# Mutating a minibinder against a PAS domain-containing protein

The target was a PAS domain-containing protein from Alphaproteobacteria.

Target sequence: MMNNTHDYLYHDLLKRSISAFHAVLKGSEPDVERCDAPMMDRYVIVLQGETMSLRGWVEGHPRLGTSLIQTSLLIHISKDRKWARTLSRWYRLGEPERLGTSQLSLGIDLPSFCVPIGLDGISIPLHLARRVMELQPTRLTGMAAERGFNDVSKTLSDIANRWPPQT

Starting binder sequence: MTKYEKIARSVASDLYQELMLKYPDDDLINLEVKIINISGDEFEITFKFILANSGERKILRYSLKIKENGIDLKKLN

Folding the sequences together gives this model.
Amino acid sequence: MMNNTHDYLYHDLLKRSISAFHAVLKGSEPDVERCDAPMMDRYVIVLQGETMSLRGWVEGHPRLGTSLIQTSLLIHISKDRKWARTLSRWYRLGEPERLGTSQLSLGIDLPSFCVPIGLDGISIPLHLARRVMELQPTRLTGMAAERGFNDVSKTLSDIANRWPPQT
Amino acid sequence: MTKYEKIARSVASDLYQELMLKYPDDDLINLEVKIINISGDEFEITFKFILANSGERKILRYSLKIKENGIDLKKLN
Repeated sequence: MMNNTHDYLYHDLLKRSISAFHAVLKGSEPDVERCDAPMMDRYVIVLQGETMSLRGWVEGHPRLGTSLIQTSLLIHISKDRKWARTLSRWYRLGEPERLGTSQLSLGIDLPSFCVPIGLDGISIPLHLARRVMELQPTRLTGMAAERGFNDVSKTLSDIANRWPPQT
Repeated sequence: MTKYEKIARSVASDLYQELMLKYPDDDLINLEVKIINISGDEFEITFKFILANSGERKILRYSLKIKENGIDLKKLN
């Protein structure tokens, strides 16, 4: 039985991730040519601990216009790189940030948009991010099992057997 | 980087993970994290951002004091 605030938050995160995984697996992505999903351009994939997110410039925010956004947990980037799914929403993707040199692959010196000042996150290349994302349902299954969240652990295990998606 | 600065950055990373848990359906606009050494063993950690869903500006401040056998972390707001 869940007995503290941390357990509630983790359980909620895991349930939300299940919804996001299912949306990707059943092909619920918007038609990127005709949808309202926000467009993120000049994006980087940020790894902080075991958590990945996108950070990039998004135009057309209803209140804020063009803004530098750091997303919730990154769930999937399509094979054609036209869209991504986070816990919270779909993003259309423009171009990745052009890093210019290979030195930026693991230790980044991208000033204000790769890693917020004071954190030890890193920007990682897409091929590494894909390997991390491929293992994410399995890792989350383990985290759920360790905390006794048997209902979500079973569902995440089933998702892991079908992951990654074809798209 | 000093031993205490490394500990403060690790604490800030843990706090960021808590922030990700608190707003799982949202995105963080213009996220800035500052770690300020107040004294040799005392730090202030500040998260400043805008919640994308509501447009609400958030400033989260923490006081960190590093002791020989642990840390004392307090949320200031």

All structures and binding outcomes here are computed predictions, with no experimental measurement behind them.

## Variant 1: S13T

S13T, in the binder's first helix, left computed binding essentially unchanged. Ser13 had hydrogen-bonded to target Gln48, whereas threonine bonded to the backbone of target Asp120. Both side chains carry a hydroxyl, and the exchange of partners was apparently an even one. The starting design remained the running best.

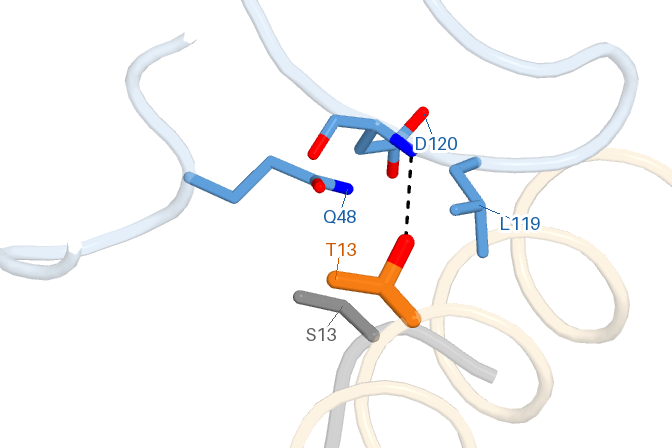
S13T near target Gln48, Leu119 and Asp120, with the old side chain gray, the new one orange and target residues blue. In every panel, a dashed line is a polar contact in that particular model; some don't hold up in repeat predictions, and the text doesn't count them.

## Variant 2: A12L+Y16I

The helix variant A12L+Y16I was predicted to bind more weakly and was dropped. Ala12 had only grazed target Leu119, but Tyr16 had packed against target Gln48 and Leu119 and hydrogen-bonded to Gln70. The variant could not be placed reliably. Losing the tyrosine ring and hydroxyl was a plausible cause, although the larger Leu12 may have contributed.

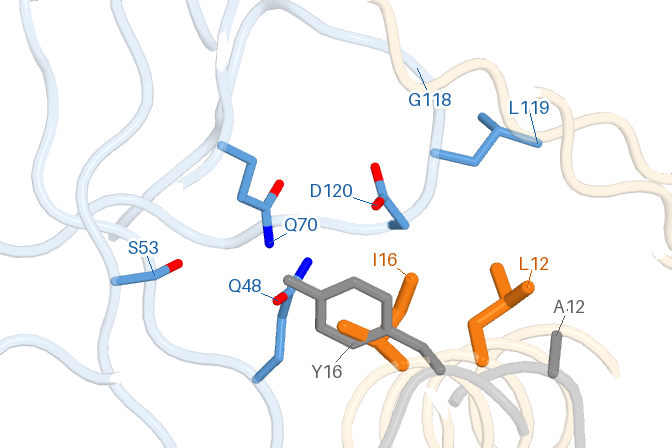
Y16I and A12L near target Gln48, Gln70 and Leu119.

## Variant 3: L21M+N30M

With L21M+N30M, computed binding went down sharply. Leu21, in the binder's helix, had rested on a hydrophobic patch formed by target Leu9, Tyr10 and Leu13. Asn30, in the following loop, had paired its backbone with that of target Leu68. No dependable complex emerged, and the pair was discarded. Flexible methionine may have fitted the patch poorly, but neither mutation was tested alone.

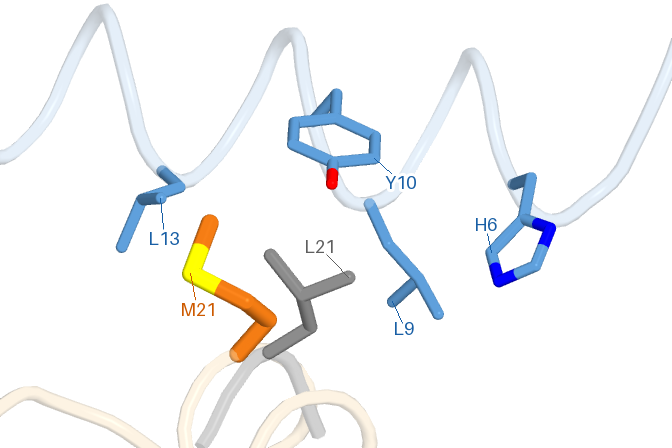
L21M, overlaid on the earlier design's pose, beside target Leu9, Tyr10 and Leu13.

## Variant 4: R9L+L21G

R9L+L21G, both in the helix, was expected to reduce affinity greatly and was not kept. Leucine could not reproduce the salt bridge from Arg9 to target Asp120, and glycine offered no side chain to the patch that Leu21 had covered. Either loss could have mattered, and the binding mode was too uncertain to inspect.

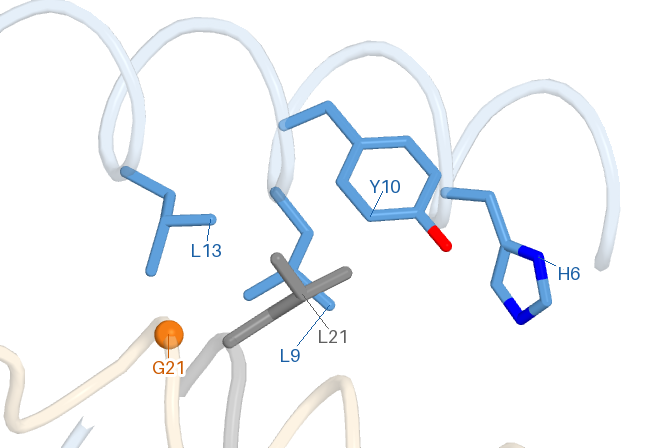
L21G beside target His6, Leu9, Tyr10 and Leu13.

## Variant 5: D27H

The loop variant D27H was expected to be a far weaker binder. Asp27 had formed a salt bridge with target Arg89, hydrogen-bonded to Ser88, Tyr91 and the Ser72 backbone, and packed against Ile69 and Thr71. Histidine yielded no credible complex, probably because a bulkier ring without negative charge could not satisfy this polar site. The starting design stayed the running best.

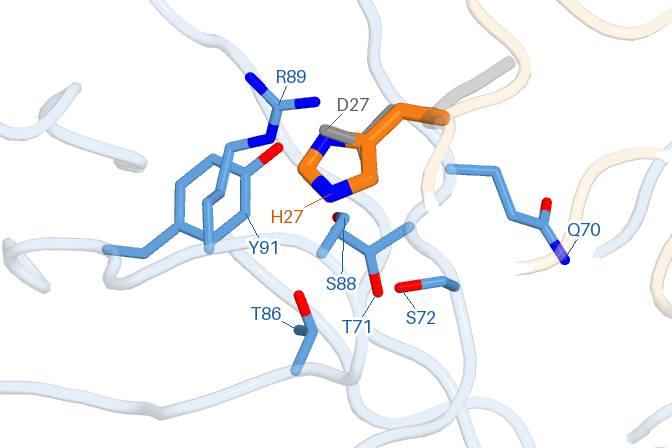
D27H, overlaid on the earlier design's pose, among target Ser72, Ser88, Arg89 and Tyr91.

## Variant 6: S13T+L31F

S13T+L31F was predicted to bind more tightly and became the running best. In the loop, Leu31 had packed against target Gln70 and Pro116. Phe31 kept the Gln70 contact and added a hydrogen bond from its backbone to target Arg55. Thr13 both bonded to and packed against target Gln48. Elsewhere, binder Tyr16 gained packing with target Thr51, and binder Leu21 with target His6. Because S13T alone had been neutral, the gain probably came from phenylalanine, by itself or together with threonine.

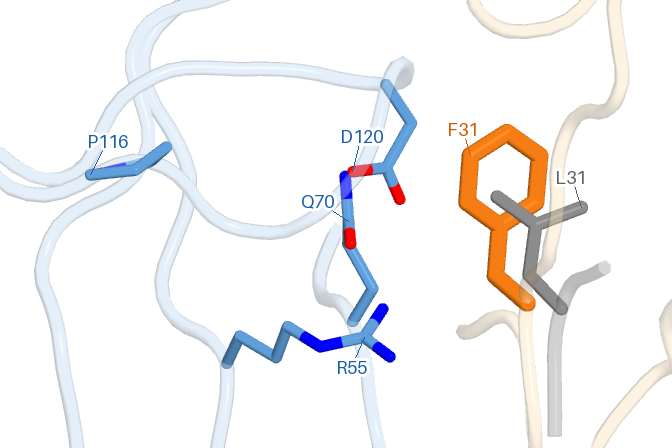
L31F near target Arg55, Gln70 and Pro116.

## Variant 7: M20R

M20R, in the helix, outperformed the running best in silico and was carried forward. Met20 had lain against target Thr51 and Ser72. Arginine retained the Ser72 packing and hydrogen-bonded to the backbone of target Thr71, a bond methionine's side chain cannot donate. This apparently outweighed the loss of binder Thr13's contacts with target Gln48.

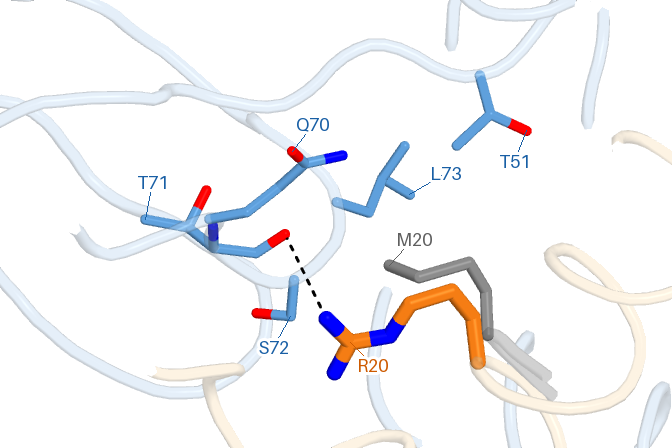
M20R near target Thr51, Thr71 and Ser72.

## Variant 8: R20N+L21M

Computed binding went down steeply with R20N+L21M, which was set aside. The shorter Asn20 lost arginine's contacts with target Thr71 and Ser72 and merely brushed Thr51. Met21 packed only against target Tyr10, whereas leucine had also covered Leu9 and Leu13. Both helix positions lost contacts, so the decline could not be assigned to one.

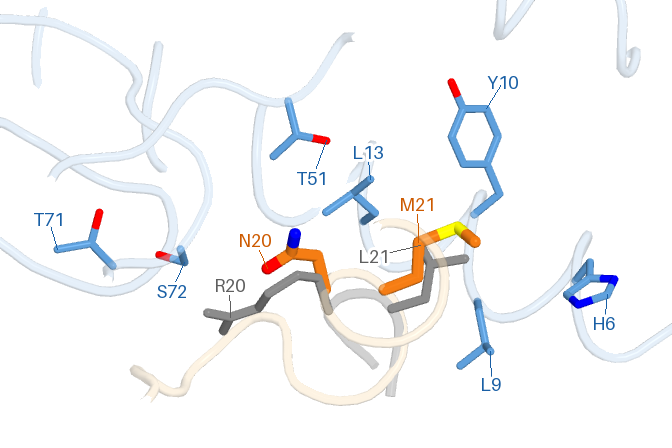
L21M and R20N near target Leu9, Tyr10, Leu13, Thr71 and Ser72.

## Variant 9: L21M+D27E

L21M+D27E underperformed the running best in silico and did not replace it. Met21 again packed only against target Tyr10. Glu27 preserved the salt bridge to target Arg89 and the bond to Tyr91, but lost the bond to the Ser72 backbone.

New hydrogen bonds ran from the binder's backbone to target Ser88 and Arg63, while binder Arg9, Glu18 and Asn53 lost their bonds to target Leu119, His6 and Arg89, respectively. The longer acid may have shifted the fit, although poorer packing at position 21 could also explain the result.

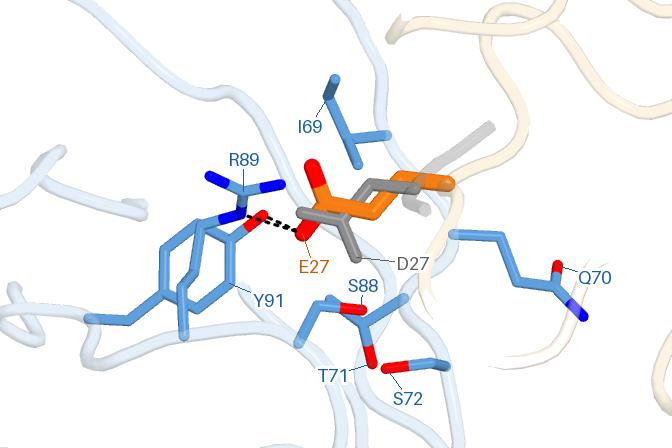
D27E among target Ile69, Thr71, Ser72, Arg89 and Tyr91.

## Variant 10: R9F+L28K

R9F+L28K was predicted to bind much more weakly and was rejected. In the running best, Arg9 packed against target Leu119 and bonded to its backbone, while loop residue Leu28 paired backbones with target Gln70. A phenyl ring cannot donate arginine's hydrogen bond, whereas lysine could in principle keep the backbone pairing. Without a trustworthy model of the complex, the cause stayed unresolved.

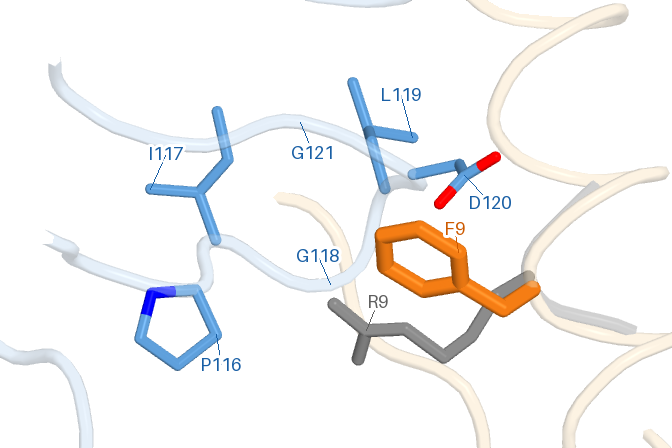
R9F, overlaid on the earlier design's pose, near target Leu119 and Asp120.

## Variant 11: Q17I+R20Y

The helix pair Q17I+R20Y was expected to reduce affinity severely, leaving the running best in place. Gln17 had made only light contact with target Gln48 and Thr51, while Arg20 had reached the target Thr71 backbone. The variant's position on the target was uncertain. Nonpolar isoleucine and rigid tyrosine may have been poor matches for this polar surface.

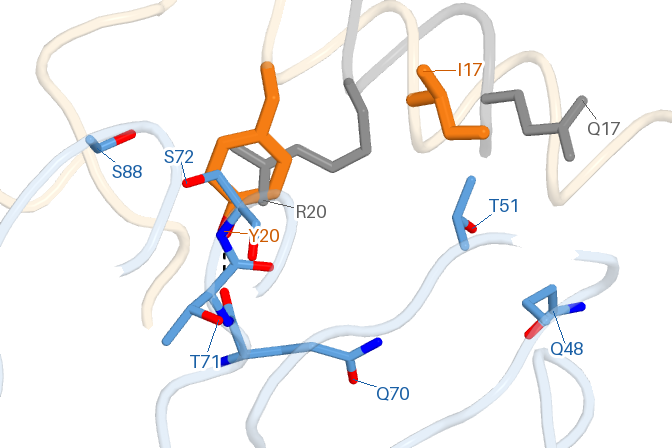
R20Y and Q17I near target Gln48, Thr51, Thr71 and Ser72.

## Variant 12: R20K+D27N

R20K+D27N underperformed by a wide margin in silico and was not retained. Lysine kept the charge at position 20 but lacked arginine's broad hydrogen-bonding tip. Asparagine kept the size of Asp27 but removed the charge that had paired with target Arg89. Either change could have been costly, and no reliable contacts were available to distinguish them.

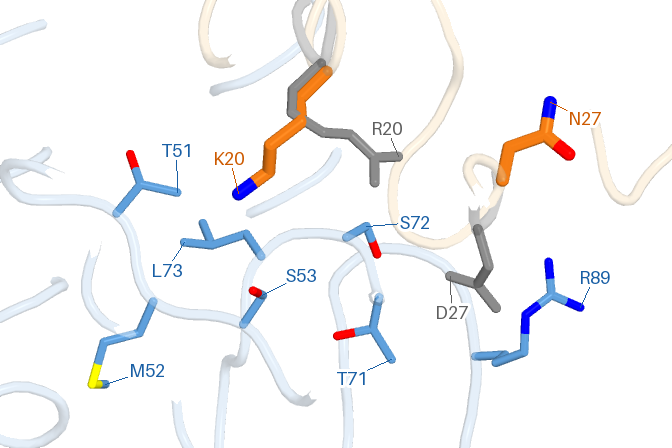
D27N and R20K, overlaid on the earlier design's pose, near target Thr71, Ser72 and Arg89.

## Variant 13: R20Y+N30Y

R20Y+N30Y was expected to be a much weaker binder and was discarded. It settled into no convincing arrangement on the target. Asn30 had bonded to target Leu68 through its backbone, which tyrosine also possesses, so suspicion fell on the loss of the Arg20 side chain. Crowding by Tyr30 could not be excluded.

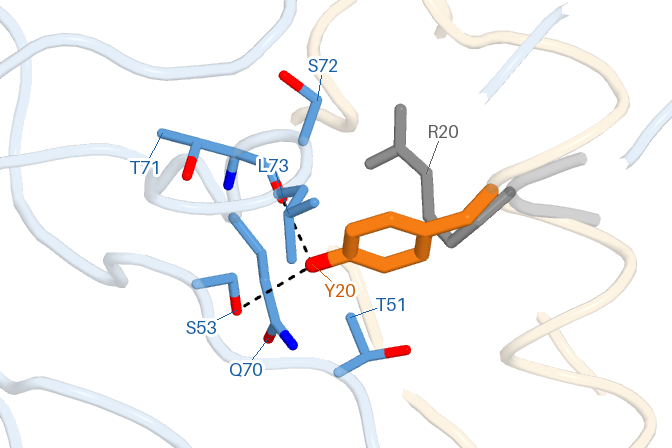
R20Y near target Thr51, Gln70, Thr71 and Ser72.

## Variant 14: R20K

With R20K alone, computed binding went far down, and Arg20 stayed. Lysine still hydrogen-bonded to the target Thr71 backbone but no longer packed against Ser72. A positive charge and that bond were therefore insufficient. Arginine's flat guanidinium group may have fitted better, although the modest contact change did not fully explain so large a drop.

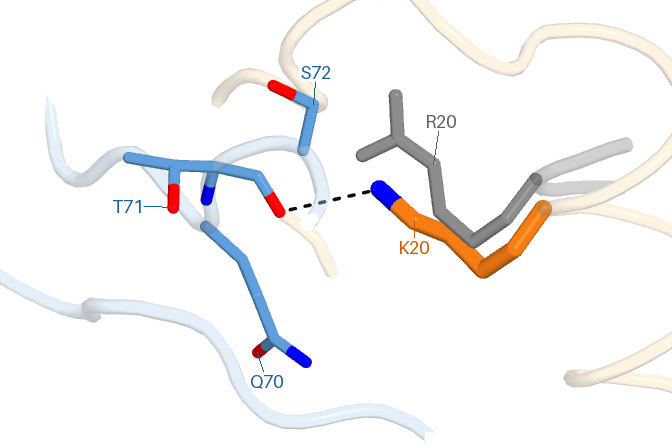
R20K beside target Gln70, Thr71 and Ser72.

## Variant 15: P24Q+G55Q

P24Q+G55Q was expected to enhance affinity and became the running best. Pro24, in the loop after the helix, had packed only against target Arg16. Gln24 packed against target Asp12, Leu13 and Arg16, and hydrogen-bonded to Arg16 and the backbones of Leu9 and Leu13. Its amide, both donor and acceptor, seemed well suited to this target helix.

In the binder's third strand, Gly55 had skimmed target Arg63, and Gln55 did little more with Arg63 and Leu64. The contacts pointed toward Gln24, but no variant isolated its contribution.

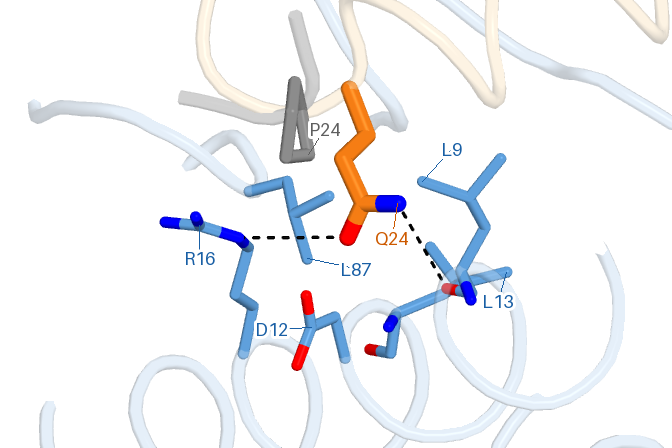
P24Q near target Leu9, Asp12, Leu13 and Arg16.

## Variant 16: R9E+L28K

R9E+L28K was predicted to bind far more weakly and was dropped. Arg9 had lightly touched target Leu119 and Asp120, whereas Glu9 made no lasting contact. Lys28 kept the backbone pairing with target Gln70. Binder Gln24 lost its hydrogen bonds to target Leu13 and Arg16, traded packing for a bond at Asp12, and gained packing with Leu87. Binder Tyr16 gained packing with target Leu119.

Repulsion between Glu9 and target Asp120 was conceivable, but could not explain the declines with uncharged residues at position 9. Every such variant removed arginine and carried a second mutation, so the cause remained open.

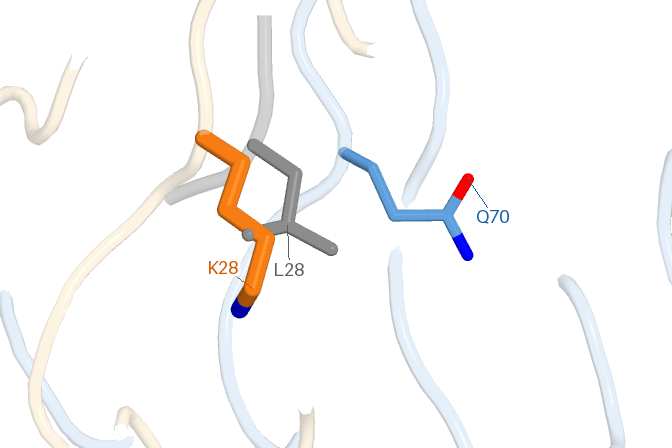
L28K beside target Gln70.

## The final design: S13T+M20R+P24Q+L31F+G55Q

Variant 15 was the overall best. It had a confidently modelled interface and was predicted to bind far more tightly than the starting design.

Final binder sequence: MTKYEKIARSVATDLYQELRLKYQDDDLINFEVKIINISGDEFEITFKFILANSQERKILRYSLKIKENGIDLKKLN

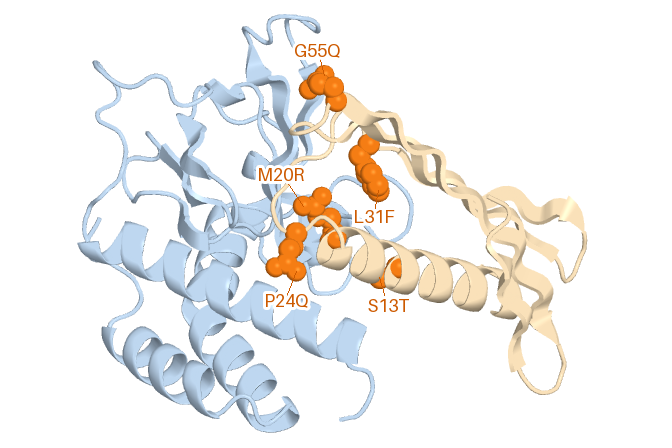
The whole final complex, with the target pale blue, the binder pale orange and side chains that differ from the start as orange spheres.

## What this target wants from a binder

In the binder's helix, the predictions favored leucine at position 21, covering target Leu9, Tyr10 and Leu13. Binder Tyr16 supplied aromatic packing and a hydrogen bond to target Gln70, and binder Gln17 bonded to target Gln48 and Thr51. At position 20, single mutations favored arginine over methionine and lysine, although it was not among the final model's main contacts.

In the loop, the predictions favored a short acid at position 27, facing target Arg89, Tyr91 and the Ser72 backbone. They also favored glutamine at 24 and phenylalanine at 31, each introduced with another mutation. Binder Asp25 formed a salt bridge with target Arg16, binder Ile29 packed against target Leu64 and Ile69, and the backbones at 28 and 30 paired with target Gln70 and Leu68.

The clearest changes to avoid were D27H and R20K, each strongly disfavored on its own. On the less direct evidence of paired mutations, the predictions also argued against other replacements of Arg20 or Asp27, methionine or glycine at 21, removal of Tyr16 or Arg9, lysine at 28, and larger side chains at 30.